# Mutating a minibinder against MsrB

Our target is peptide methionine sulfoxide reductase MsrB from Methylibium petroleiphilum.

Target sequence: MSSTDDKPRKVQKTEAEWRAQLDPMQFEVTRHGATERAFTGKYADHWQEGVYHCVGCNAPLFDSGTKFDAGCGWPSYFQPLRGEIIDRVVDRSHGMVRVEVRCQDCGAHLGHVFPDGPEPTGERYCINSASLGFEPRK

Starting minibinder: SARRRARREFRRFERLFRKMERDGLSRRERRRMLRVLRRLFRYLLELWPDDQMVQRAMHGLPSNDNAENVREYARQTRGTLREIVRRR

Folding the sequences together gives this model.
């Protein structure tokens, strides 16, 4: 097993299939790891109660109750819905060591996790809005 | 200009960075460093709004003033910020 082969994904599509499904920003962020501009994403200043899900495969990722204002320009969460729904990968790109987070089910790039978040976890999942959809809670 | 303001904020960051490496920073000084960095990023985004290196460095900016987090961030990003600020 090589470092390029993660465990099989529950949802697998070709790049052409993802490109047909996703708008250009969603595609570049989720499939190629681009980072959306700070303060521009639809969920950066979004506080409605509900569940944020993967834009690609609809897996539920974060509950609105874990969202907090990190002041950084991206939606931030201190905890995923379940630990196993997030795939964590060490990212050594561009001279920095960070922990990338991906959707476990489809491999979509979501963002990164940092050790500077609030209680109870001390973690900040700093997530691209382009990787997310939202389902309001009634 | 945004370029002059960015260079000024980077010099302030560098002064705090040198002090940090020599003596450490108080909590007040760490908060100042974070404010300096936020102003720097505002000017860099004004100059280069689509630059992925700028977005990635800003994405990692600590959301609290914990000493280890601030130190690690500053150490990891200083070189990248210097290169961005020196662009011509």
């Amino acid at each position: 097993m090589s470092s390029t082969d993660d465990k099989p994904r529950k949802v697998q599509k070709t790049e052409a299939e993802w490109r047909a499904q996703l708008d250009p920003m969603q595609f570049e962020v989720t499939r190629h790891g681009a980072t959306e501009r700070a303060f521009t994403g639809k969920y950066a200043d979004h506080w409605q109660e509900g569940v944020y899900h993967c834009v690609g495969c609809n897996a539920p990722l974060f509950d609105s109750g874990t969202k907090f204002d990190a002041g950084c320009g991206w939606p931030s969460y201190f905890q995923p819905l379940r630990g196993e729904i997030i795939d964590r990968v060490v990212d050594r790109s561009h001279g920095m060591v960070r922990v990338e987070v991906r959707c476990q089910d489809c491999g979509a790039h979501l963002g990164h996790v940092f050790p500077d978040g609030p209680e109870p976890t001390g973690e900040r999942y700093c997530i691209n809005s382009a990787s997310l959809g939202f389902e309001p809670r009634k | 200009s945004a370029r002059r303001r960015a260079r000024r904020e980077f010099r302030r960051f560098e002064r705090l960075f040198r002090k940090m490496e020599r003596d450490g920073l108080s909590r007040r000084e760490r908060r100042r460093m974070l404010r300096v960095l936020r102003r720097l990023f505002r000017y860099l985004l004004e100059l280069w709004p689509d630059d992925q290196m700028v977005q990635r460095a800003m994405h990692g900016l600590p959301s609290n003033d914990n000493a280890e987090n601030v130190r690690e961030y500053a150490r990891q990003t200083r070189g990248t910020l210097r290169e961005i600020v020196r662009r011509r």

Every structure here is predicted, and every verdict on binding is computed from those structures rather than measured.

## P62K/Q76I

We begin with P62K/Q76I, which is predicted to weaken binding drastically. In the starting binder, loop residue P62 grazes the target's D116 and R124, while Q76, on helix 4, hydrogen-bonds to the backbone of target V97. Isoleucine cannot make that bond, and losing proline may loosen the loop. But the candidate cannot be placed reliably on the target, and we cannot separate the mutations. The starting design remains our baseline.

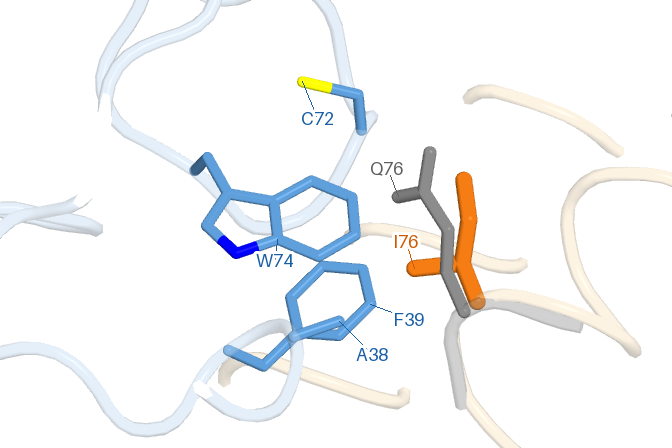
Q76I, with the old binder overlaid on the new pose: old side chain gray, new one orange, and target A38, F39, C72 and W74 blue. These views use one predicted model apiece and draw its polar contacts as dashes; the text follows the consensus of the predictions, so the two can differ.

## D50Y/L61R

This candidate, D50Y/L61R, underperforms in silico. Binder D50 forms a salt bridge with target R37, whereas tyrosine offers packing and a hydrogen bond. In the binder's loop, R61 keeps the backbone bond to target R124 and adds a bond to the backbone of target G71. Losing either the charge pair or the leucine could be responsible. We keep neither mutation.

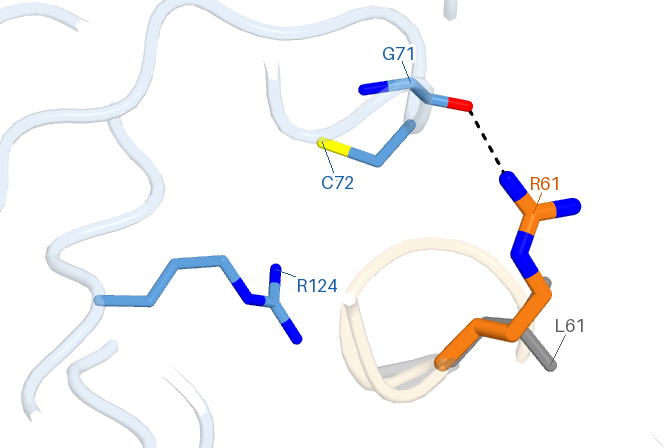
L61R beside target G71, C72 and R124.

## H59Q

With H59Q, on helix 3, the modelled interaction gets much stronger. The histidine lies against target W74, G111, H112 and C126, bonding to the C126 backbone. Glutamine still touches W74 and C126 and keeps the backbone bond to target R124, but gives up the rest and picks up target T35. These contacts do not readily explain so large a gain. H59Q enters the baseline.

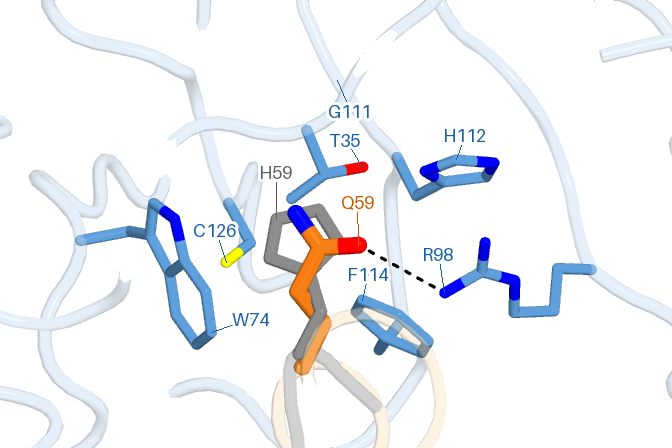
H59Q among target T35, W74, G111, H112 and C126.

## Q76H

Q76H is expected to hurt. The glutamine's bond to the target's V97 backbone disappears, and histidine only brushes target G95 and M96. Binder N69 also loses its bond to the backbone of target P115. The ring probably cannot reach where the flexible amide does, so Q76 stays.

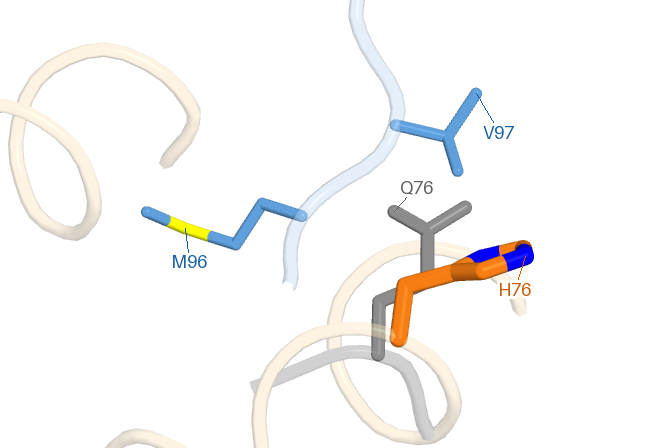
Q76H next to target M96 and V97.

## R56T/A57F

Back on helix 3, R56T/A57F is computed to be unfavorable. In the baseline, binder R56 makes a salt bridge with target D91 and a hydrogen bond to target S93, although it sits near the target's positive R98. Threonine removes that repulsion but forfeits those bonds, simply resting against target H94, M96 and R98. Phenylalanine leans on M96, which alanine hardly reaches. The lost polar bonds may outweigh the new packing, though either mutation could be at fault. We drop both.

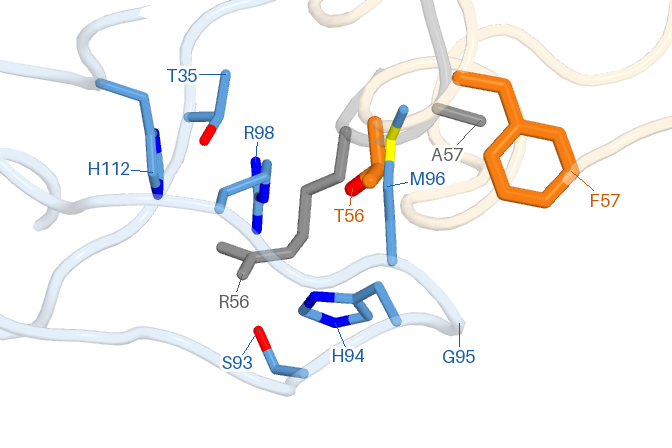
R56T/A57F facing target S93, H94, M96 and R98.

## R56N/Q59H

R56N/Q59H slightly outperforms the baseline in silico. Asparagine gives up arginine's bonds to target D91 and S93, but hydrogen-bonds to target T35, H94 and R98 without bringing a like charge. The restored binder H59 regains target G111, H112 and the bond to the C126 backbone. This is our new baseline.

Notice that it differs from the start only by R56N, yet is predicted to bind far better. With histidine at 59, then, we can credit the asparagine, plausibly because a small neutral amide suits the space beside target R98.

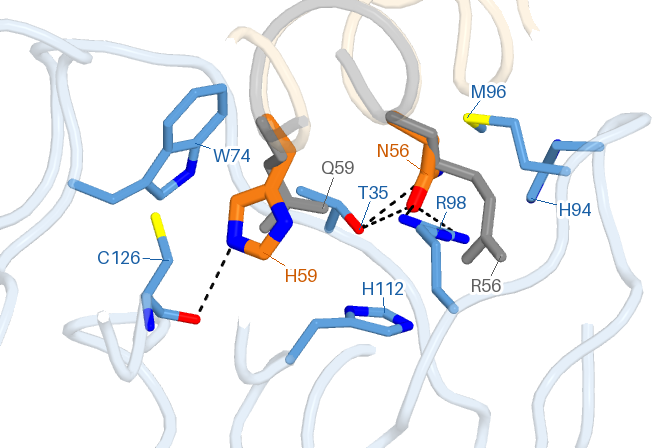
R56N/Q59H with target T35, W74, H94, R98, H112 and C126.

## M53H

M53H leaves predicted binding essentially unchanged. Methionine, on helix 3, touches target H94, and histidine keeps that contact while adding a hydrogen bond. The new bond may merely repay the cost of taking polar groups out of water. We stay with M53.

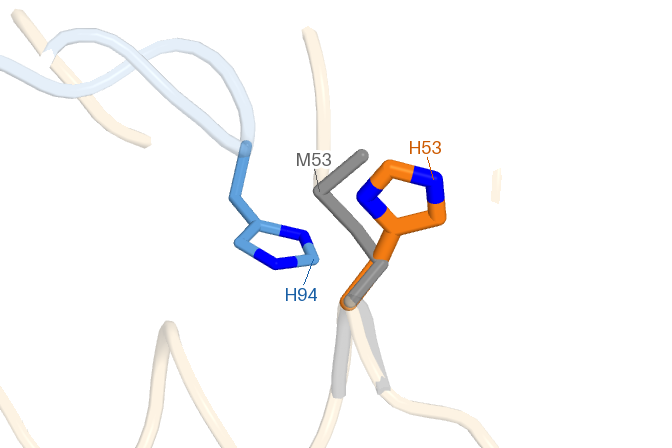
M53H beside target H94.

## S63N

In the binder's loop, S63N is computed to be about neutral. Serine bonds to both the side chain and backbone of target D116. Asparagine contacts target A70, D116 and R124, but bonds to D116 only through its own backbone, and binder H59, N64 and N69 lose hydrogen bonds too. Extra packing perhaps offsets those losses. The baseline keeps S63.

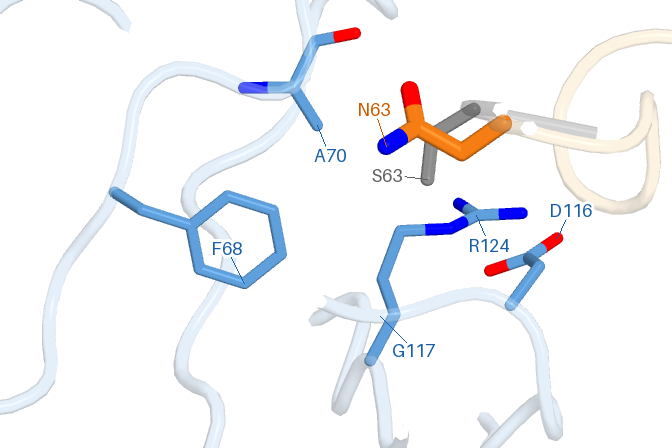
S63N near target A70, D116 and R124.

## Q76M

The modelled interaction gets weaker with Q76M. Methionine settles against target M96 and V97, but its side chain cannot replace glutamine's bond to the V97 backbone. Binder T80 gains a bond to the backbone of target H94, apparently without making up the difference. As with histidine, the result suggests that the amide matters, and we retain it.

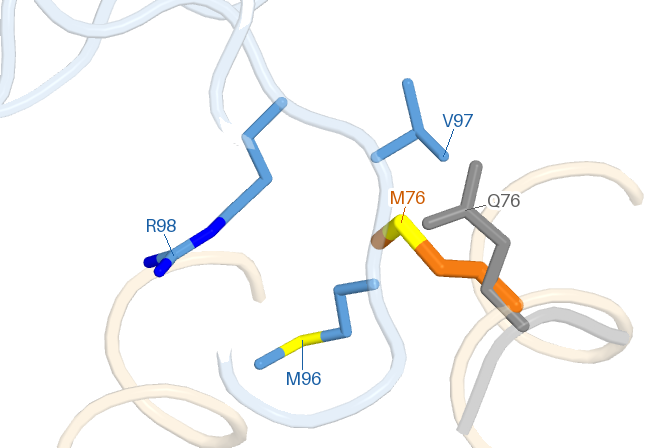
Q76M alongside target M96, V97 and R98.

## L61Q

L61Q is predicted to weaken binding sharply. Either residue makes the same backbone bond to target R124, so the direct contact explains nothing. Elsewhere, despite some gains, binder M58, N64 and N69 lose contacts with target A38, D116 and P115, respectively. Leucine may hold the binder's own loop in shape, which would also fit the earlier candidate containing L61R. Leucine stays.

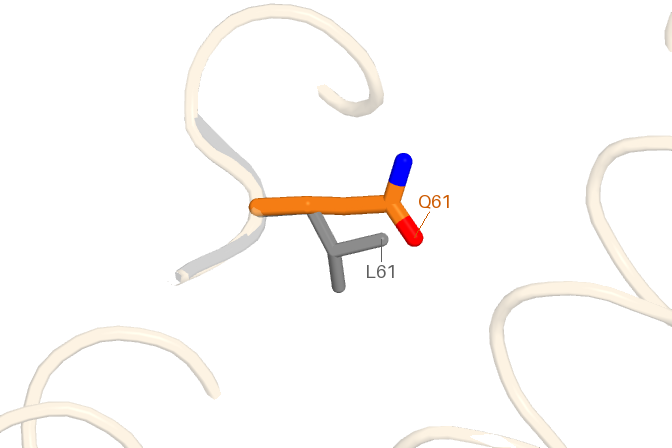
L61Q, with no target residue close enough to draw.

## Q55L

On helix 3, Q55L is expected to help. Glutamine touches target T35 and R37 and bonds to the backbone of target A38. Leucine sacrifices that bond, keeps the packing and reaches target W74, while binder H59 loses touch with T35. A nonpolar side chain against the tryptophan ring seems worth more here than the hydrogen bond. We carry Q55L forward.

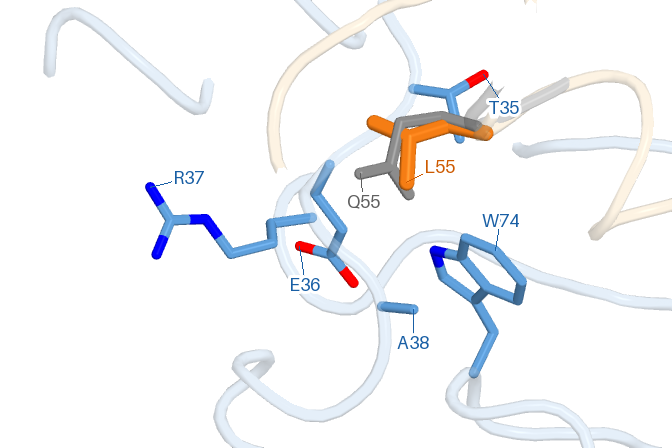
Q55L among target T35, R37, A38 and W74.

## M53E/T77V

M53E/T77V performs on a par with the baseline in silico. Glutamate hydrogen-bonds to target H94, which methionine now only skims. On helix 4, valine meets target M96 just as the similarly shaped threonine does. Other contacts come and go, including binder N69 letting go of target P115. The mutations might each be neutral or might cancel, and we adopt neither.

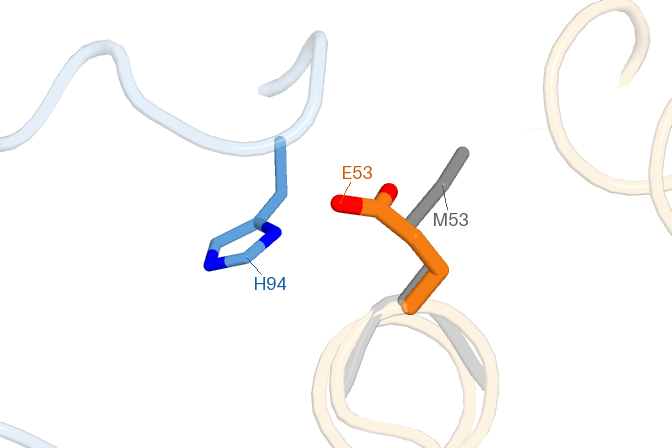
M53E next to target H94.

## M58F

With M58F, the modelled interaction holds about steady. Methionine, on helix 3, already fits against target A38, F39 and W74, and phenylalanine extends that contact to target C72. This largely nonpolar patch appears to accept either hydrophobic side chain. M58 remains in the baseline.

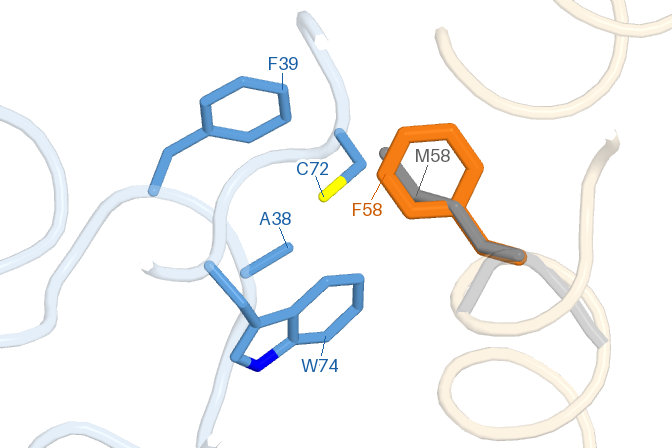
M58F against target A38, F39, C72 and W74.

## N56K

N56K is computed to be unfavorable. Like asparagine, lysine bonds to target T35, and it also reaches the backbone of target G33. However, it returns a positive charge to the neighborhood of target R98, and binder H59 loses target G111, H112 and the bond to the C126 backbone. A long cation here may both repel R98 and unsettle the histidine. We keep N56.

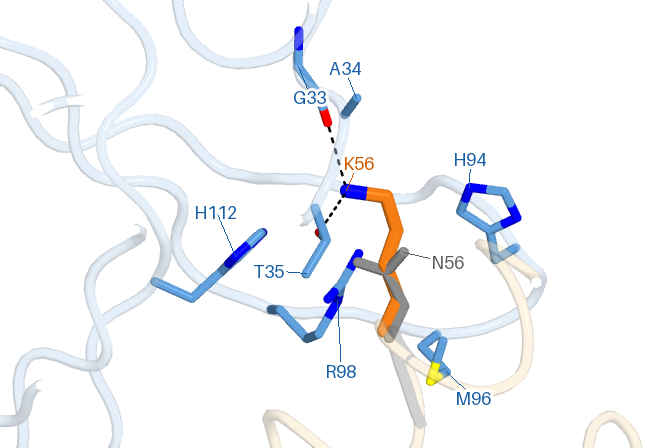
N56K with target G33, T35, H94, R98 and H112.

## Q55L/R56N and what this target wants

The best design overall carries Q55L/R56N. Its modelled interface is confident, and it is predicted to bind much more strongly than the start.

Final minibinder: SARRRARREFRRFERLFRKMERDGLSRRERRRMLRVLRRLFRYLLELWPDDQMVLNAMHGLPSNDNAENVREYARQTRGTLREIVRRR

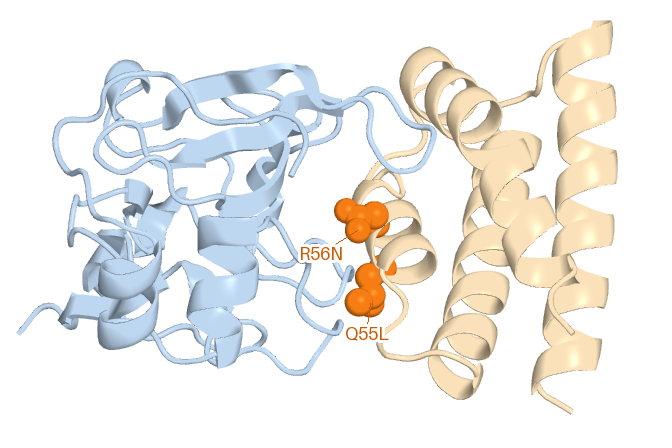
The whole final complex, with the target pale blue, the binder pale orange and the Q55L/R56N side chains as orange spheres.

The predictions favor a helix 3 that brings nonpolar side chains to the target's W74: leucine at binder position 55, and methionine or phenylalanine at 58. At 56 they favor a small, neutral hydrogen-bonding residue, asparagine, beside target T35 and R98, together with histidine at 59. These positions are best considered together, since R56 with Q59 does nearly as well, whereas arginine or lysine with H59 falls behind.

Around that core, the predictions favor keeping binder L61, although only its backbone bonds to the target, and binder Q76, whose amide reaches the backbone of target V97. The best design also retains D50 paired with target R37, and S63, N64 and N69 gathered around target D116, though their individual worth is less clear. Binder position 53 appears tolerant.

In these models, the things to avoid are a polar residue at 61, loss of the amide at 76, and a positive charge at 56 alongside H59. An added contact alone is no assurance of stronger predicted binding.